The surface covered by this binder was largely helical, mixing exposed aromatic and aliphatic side chains with several charged ones. It belonged to a GntR C-terminal domain-containing protein from Mobiluncus, and the binder was a 115-residue nanobody. All structures and outcomes here were computed, and none was verified by experiment.

Target sequence, possibly one domain of the protein: MVSNEYEDYFDTVLYDVFYEAGTMLGGWLVAAKREALARGNIAAAAEYEAEHIAMLDERDDVGAFDRVAQIAKIEQWHVRCAELDAQKVLVAS

Starting nanobody: QLQLVESGGGLVQAGGSMRLSCAASRNIYGFSIGWHRQAPGKQRELVAKILFLIVILADSVKGRFTISRDNTKNTVYLQMNSLKVEDTAVYYCAAWVPEDGGDYWGQGTQVTVSS

The two are predicted to dock like this:
Amino acid sequence: MVSNEYEDYFDTVLYDVFYEAGTMLGGWLVAAKREALARGNIAAAAEYEAEHIAMLDERDDVGAFDRVAQIAKIEQWHVRCAELDAQKVLVAS
Amino acid sequence: QLQLVESGGGLVQAGGSMRLSCAASRNIYGFSIGWHRQAPGKQRELVAKILFLIVILADSVKGRFTISRDNTKNTVYLQMNSLKVEDTAVYYCAAWVPEDGGDYWGQGTQVTVSS
């Protein structure tokens, strides 16, 4: 089991952090979709939109007390934000 | 709106250490924030950035520079160790805010490494 600061959070705090991680990824995906459309890449834009919808569905499916799933999603979604951030810089250059 | 103010730059001997600070005007959790540098006659380049717990460092500074964030002070730090003359540049704090898609830049702080 990977130890991190999330293990010490109260249930309500952890859920708020988990929910907000999804909201933040949503913002990054909307930005990525907007950039793809600006470049005329309709296929990439549709993929970002589908990813956003899938994330929202995943968030709705995770139980309010399922700490293991919530921590896993927080970590997964934070990594995805960082990937989108790195991709944005590379595309601009 | 987001304001970024750098501090900590100056003159240092090669092999020395220096810490840069970037104070933000509001909570920076969830922003991509970090440091770029521009040496005379060179293009501005990414040095380090942090998003949540994820850190990216330029290859040229790995093992020598560390980036960290203190959310209670809305501040990001760049700890620079084993400084080399080629680290001489103006260092800019920069953040990207997903809500508005905007890039925000500080004024820059000069770092000069003497041999």

Residues are numbered sequentially along each chain, without an antibody numbering scheme. At the start, the nanobody's CDR2 laid Leu51, Phe52 and Ile54 across a patch formed by target Met24, Trp28, His78, Val79, Cys81 and Ala82. Target Trp28 also met Ser32 of CDR1 and Trp96 and Pro98 of CDR3. Target Asp85 made a hydrogen bond with the binder's Ser32 and a salt bridge with its Lys49.

Trial 1 introduced Ile33Val/Asp103Gln, and the design ranked higher than the start, becoming the running best. Binder position 33, in CDR1, had no stable target contact with either side chain, while position 103, in CDR3, only grazed target Lys88 before and after. Elsewhere, binder Gly30 gained a backbone hydrogen bond to target Trp28. A small adjustment of CDR1 may have helped, but neither substitution can be credited alone.

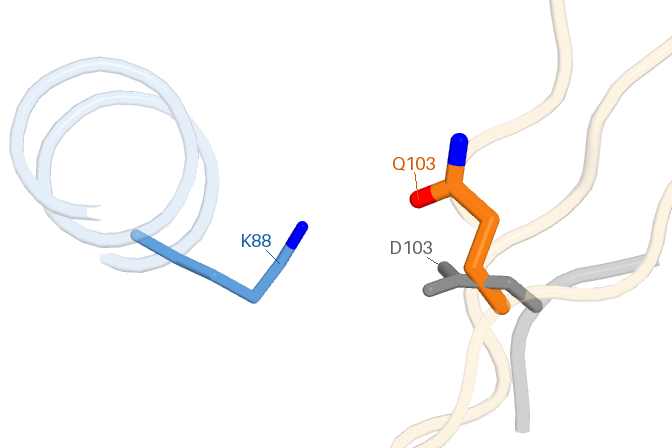
Asp103Gln is shown with the old side chain in gray, the new one in orange and target Lys88 in blue. In every panel, a dashed line is a polar contact in that particular model; the text counts only contacts that most of the models share.

In trial 2, Phe52Gln was predicted to bind far worse. The phenylalanine in CDR2 had rested against target Met24, His78 and Cys81, and with glutamine the nanobody could not be placed reliably. A flexible, polar amide was probably a poor replacement for a ring on this largely nonpolar patch.

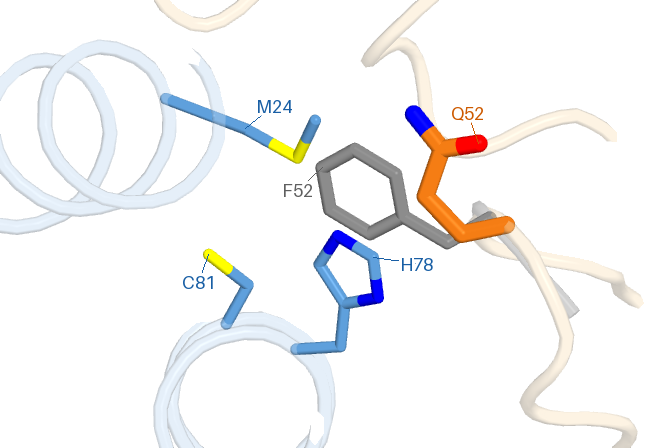
Phe52Gln is shown with target Met24, His78 and Cys81.

With Trp96Tyr in trial 3, predicted affinity increased, and the substitution was kept. Tyrosine preserved this CDR3 position's contacts with target Trp28 and Lys88 and added one with target Leu90, which binder Gln103 now reached too. The smaller ring may have fitted more comfortably while still offering an aromatic face.

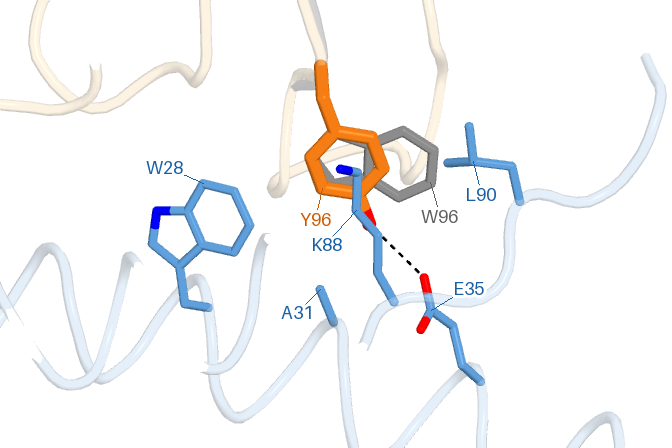
Trp96Tyr appears among target Trp28, Ala31, Glu35, Lys88 and Leu90.

Trial 4, Gly30Ser, ranked lower than the running best. Serine retained the backbone hydrogen bond from CDR1 to target Trp28 and added packing against target Met24, so the contacts did not explain the decline. Glycine permits backbone shapes that other residues resist, and the loop may have depended on that freedom.

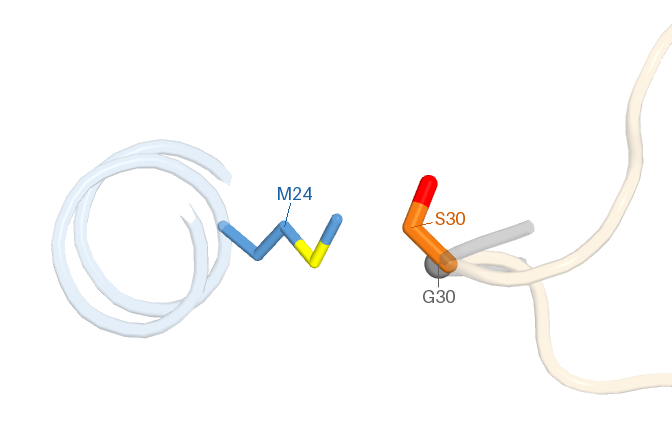
Gly30Ser is drawn beside target Met24.

Tyr96Gln, in trial 5, underperformed in silico. Glutamine still touched target Trp28 and Lys88 but lost target Leu90. Binder Lys49 was no longer close to the similarly charged target Lys88, yet any relief was apparently too small to make up for replacing a broad, rigid ring with a narrow, flexible chain.

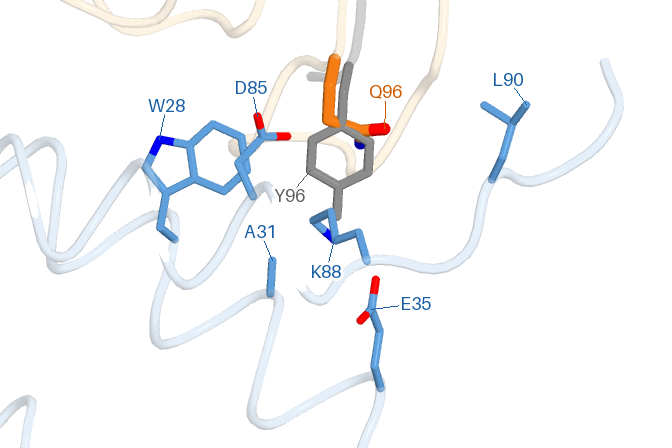
Tyr96Gln is shown with target residues including Trp28, Lys88 and Leu90.

Trial 6 tested Phe52His, and predicted affinity decreased sharply. Histidine kept target His78 but gave up target Met24 and Cys81. Binder Ile54 also lost target His78, although binder Tyr29 picked up target Met24. An aromatic ring alone seemed insufficient here, since histidine is smaller and more polar than phenylalanine.

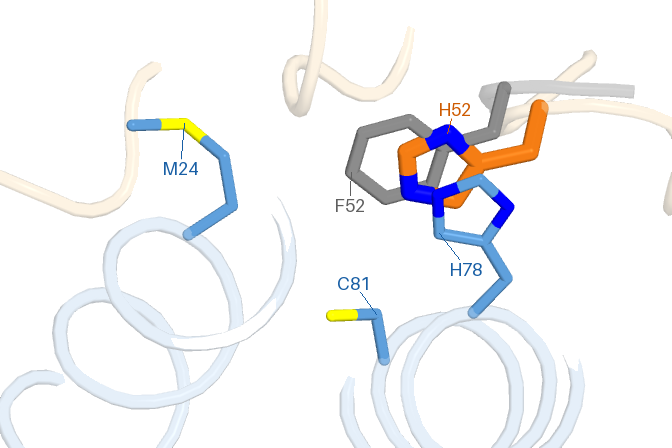
Phe52His appears alongside target Met24, His78 and Cys81.

The pair Tyr29Arg/Phe52Gln in trial 7 ranked far lower. In CDR1, Tyr29 had leaned on target Glu20, whereas arginine formed a salt bridge with it and also touched target Met24. Binder Gln52 reached target Met24 and His78 but missed Cys81. Given trial 2, losing the phenylalanine was the likely cause, and the new salt bridge did not rescue the design. The arginine's own effect remained unknown.

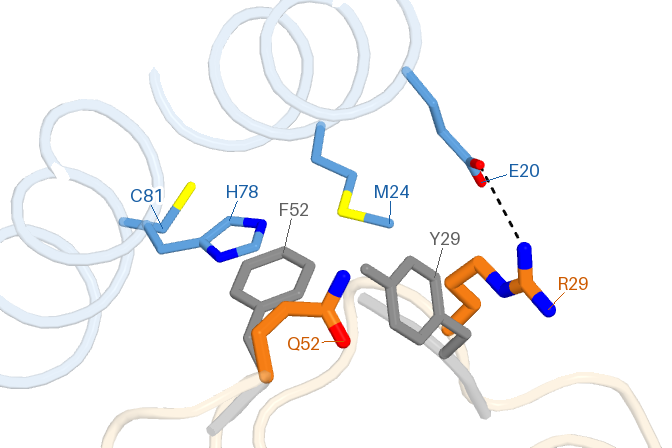
Tyr29Arg/Phe52Gln is shown with target Glu20, Met24, His78 and Cys81.

Gly30Met, in trial 8, was predicted to bind much worse. The methionine and its binder neighbor Tyr29 both settled against target Met24, but the backbone hydrogen bond to target Trp28 disappeared. Together with the serine result, this suggested that CDR1 accommodated side chains poorly at position 30, with a larger one disturbing the loop more.

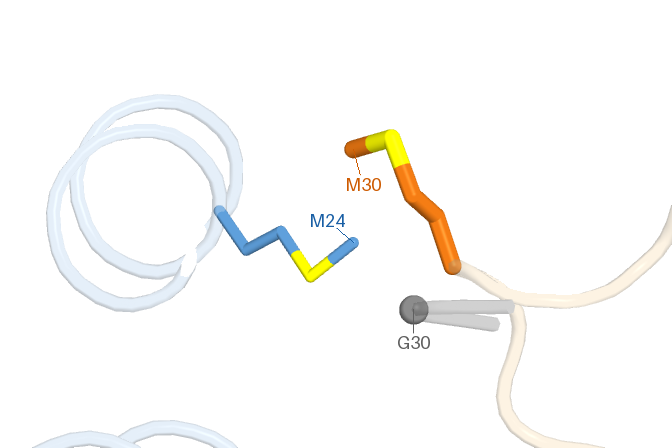
Gly30Met is drawn next to target Met24.

Trial 9 introduced Pro98Tyr, which outperformed the running best in silico and was carried forward. Proline had contacted target Trp28 and made a backbone hydrogen bond to target Arg34. Tyrosine gave up that bond but lay across both Gly27 and Trp28 of the target, and binder Tyr29 gained contact with target Met24. A glycine leaves a shallow opening on a helix, which the flat ring from CDR3 plausibly covered well.

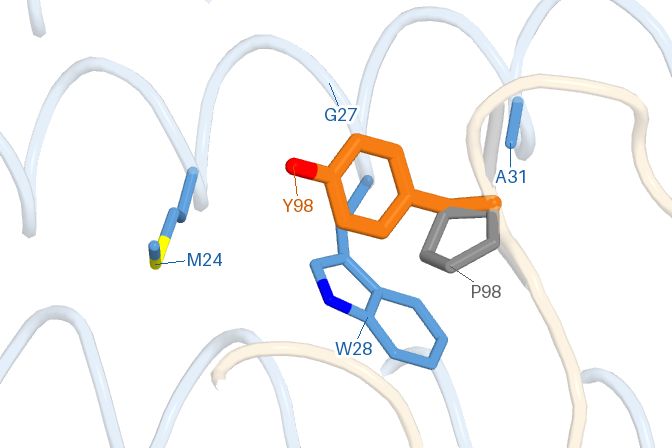
Pro98Tyr appears with target Met24, Gly27, Trp28 and Ala31.

With Leu51Met/Phe52Thr in trial 10, predicted affinity decreased greatly. Binder Leu51 had nestled against target Trp28, Cys81 and Ala82, beside the patch covered by Phe52, and the variant had no dependable binding arrangement. Small, polar threonine fitted the pattern of poor replacements at position 52, though methionine's share of the loss could not be separated.

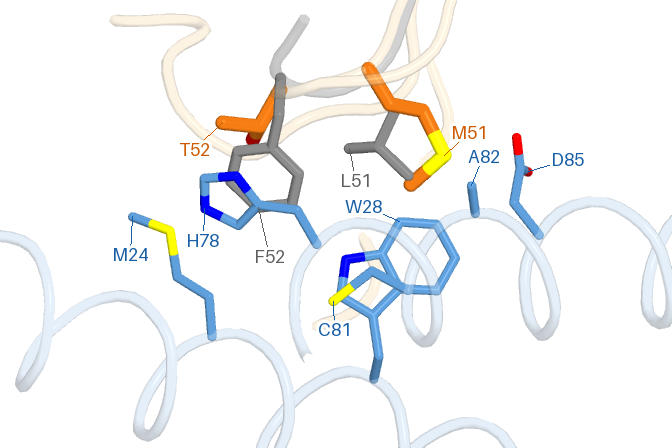
Leu51Met/Phe52Thr is laid onto the earlier design's pose, with target Met24, Trp28, His78, Cys81, Ala82 and Asp85.

Trial 11, Leu53Gly/Ile54Phe, ranked lower. Glycine removed a glancing contact between CDR2 and target Glu5, while phenylalanine met the same target residues as isoleucine: His78, Val79 and Ala82. Binder Leu46 reached target Val89, and binder Lys49 packed against target Asp85 and hydrogen-bonded to its backbone while leaving the vicinity of target Lys88. However, binder Leu51 lost target Ala82. The bulkier ring may have displaced that leucine, or the glycine may have loosened the loop.

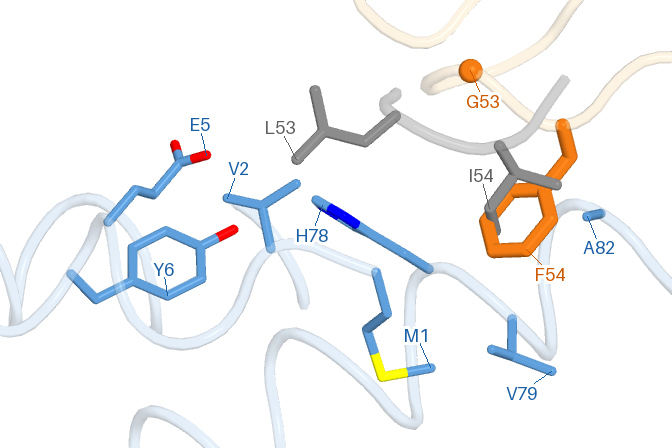
Leu53Gly/Ile54Phe is shown with target residues including Glu5, His78, Val79 and Ala82.

In trial 12, Asp100Trp underperformed by a wide margin in silico. The CDR3 aspartate had only brushed target Arg34, and tryptophan found no lasting partner. Although binder Tyr98 gained target Met24, target Trp28 lost both its hydrogen bond with binder Gly30 and its packing with binder Ser32. The damage therefore looked indirect, with a bulky change in CDR3 altering how CDR1 sat.

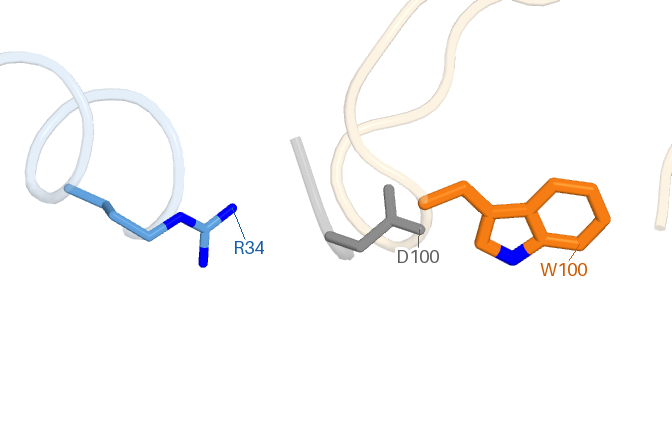
Asp100Trp is drawn with target Arg34.

Ser32Trp/Leu53Asn, in trial 13, was predicted to bind far worse. Binder Ser32 had fitted against target Trp28 while hydrogen-bonding to target Asp85, whereas binder Leu53 scarcely reached target Glu5. No trustworthy pose emerged for the variant. Crowding a tryptophan into the serine's small polar site seemed the likelier problem, but neither substitution was tested alone.

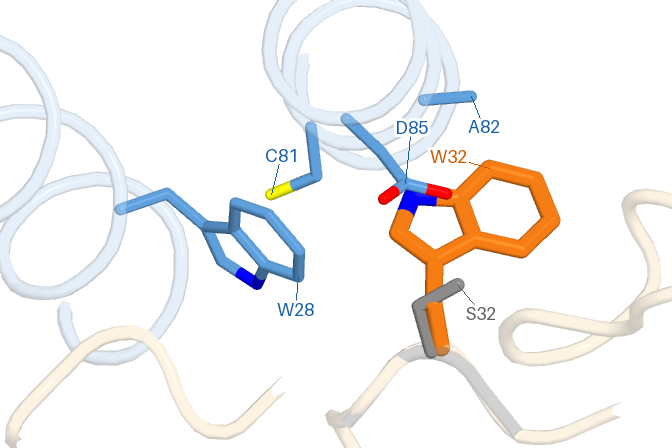
Ser32Trp is laid onto the earlier design's pose, with target Trp28, Cys81, Ala82 and Asp85.

Trial 14 tested Tyr96Glu, and the design ranked much lower. In the running best, Tyr96 lay against target Trp28 and Lys88 and hydrogen-bonded to target Glu35. Glutamate formed a salt bridge with that lysine, but lost the other partners and brought its negative charge near target Asp85. As in trial 12, binder Tyr98 gained target Met24 while the CDR1 hydrogen bond and packing to target Trp28 vanished. Charge repulsion on top of the missing ring could explain why glutamate cost more than glutamine had.

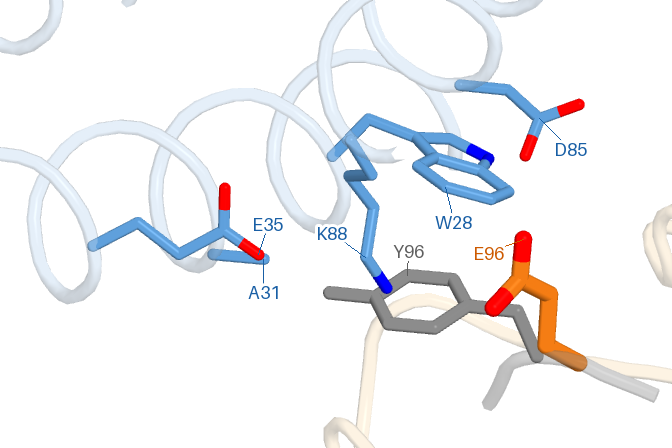
Tyr96Glu appears among target Trp28, Ala31, Glu35, Asp85 and Lys88.

With Ile54Tyr in trial 15, predicted affinity decreased. Tyrosine retained target His78, Val79 and Ala82, and new contacts joined binder His36 to target Leu90 and binder Lys49 and Leu51 to target Asp85. Yet Leu51 again lost target Ala82, as it had in trial 11. That repetition suggested that a large ring at position 54 disrupted the close fit of CDR2.

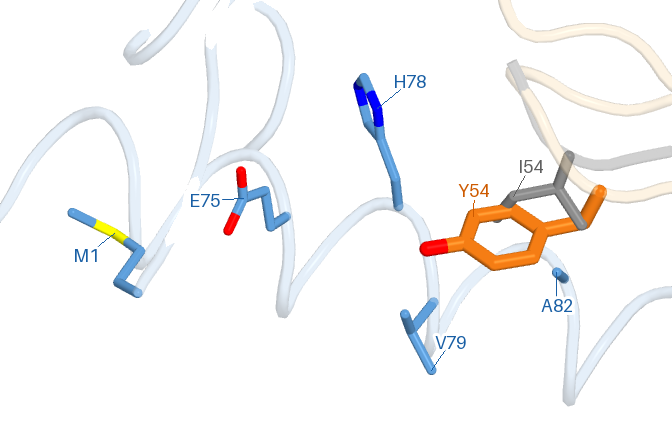
Ile54Tyr is shown with target Met1, Glu75, His78, Val79 and Ala82.

Ile54His/Tyr98Leu, in trial 16, strongly underperformed in silico. Histidine kept target Val79 and Ala82 but lost target His78, leucine still covered target Gly27 and Trp28, and binder Leu51 gained target Asp85. Added polarity in CDR2, the loss of a flat ring in CDR3, or both could have been responsible.

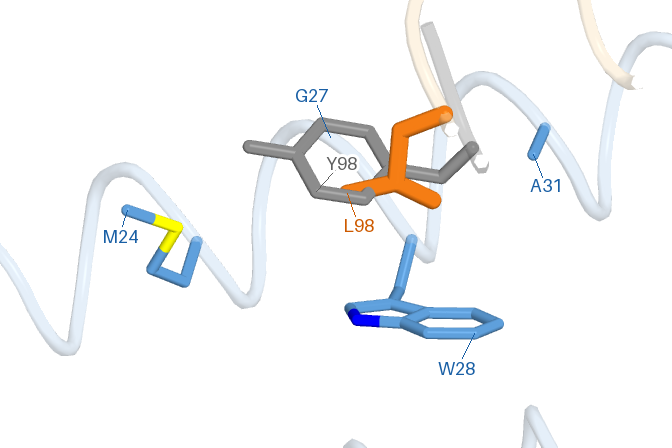
Tyr98Leu is drawn with target Met24, Gly27, Trp28 and Ala31.

Trial 17 combined Lys49Asp/Ile54Phe and was predicted to bind much worse. Binder Lys49 had formed a salt bridge with target Asp85, despite lying near the positive target Lys88, and binder Ile54 had covered target His78, Val79 and Ala82. The variant could not be positioned with confidence. Aspartate would have turned the salt bridge into a repulsion, a plausible cause, although the phenylalanine may also have contributed.

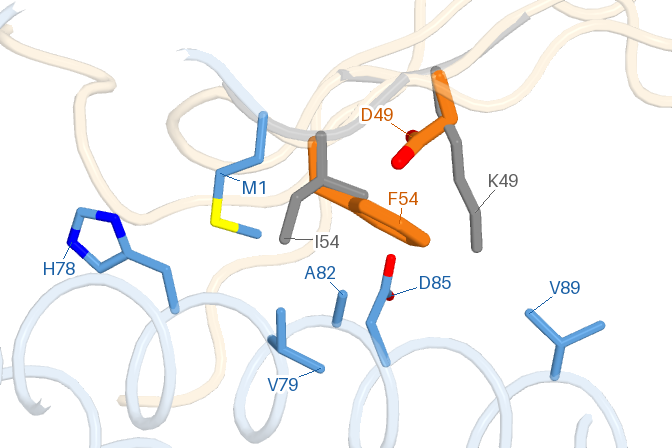
Lys49Asp/Ile54Phe is laid onto the earlier design's pose, with target residues including His78, Val79, Ala82 and Asp85.

The best design overall was the one from trial 9, carrying Ile33Val/Trp96Tyr/Pro98Tyr/Asp103Gln. It ranked far higher than the start, and its interface was predicted with confidence.

Final nanobody: QLQLVESGGGLVQAGGSMRLSCAASRNIYGFSVGWHRQAPGKQRELVAKILFLIVILADSVKGRFTISRDNTKNTVYLQMNSLKVEDTAVYYCAAYVYEDGGQYWGQGTQVTVSS

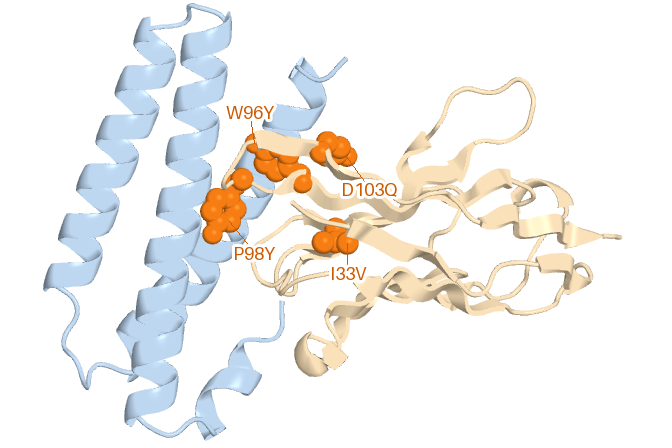
The whole final complex is shown with the target in pale blue, the binder in pale orange and the side chains that differ from the start as orange spheres.

The predictions favored a binder that surrounded target Trp28 and covered the adjoining patch of Met24, His78, Val79, Cys81 and Ala82. In CDR2, that meant phenylalanine at position 52, where every design with a replacement ranked far lower, flanked by aliphatic Leu51 and Ile54. In CDR3, tyrosine was preferred at position 96, against target Trp28 and Lys88 and within hydrogen-bonding reach of target Glu35, and at position 98, over target Gly27 and Trp28. In CDR1, the favored designs kept Gly30 and Ser32 small. The binder's Ser32 and Lys49 supplied polar partners for target Asp85, although these two, like Leu51, were only changed alongside another residue.

The predictions disfavored polar residues at binder position 52, side chains at 30, rings at 54 and loss of the ring at 96. They also argued against tryptophan at 100 and, less certainly, bulk at 32 or negative charge near target Asp85. Extra contacts around the edge generally did not pay when they came at the expense of the fit around target Trp28 or beneath CDR2.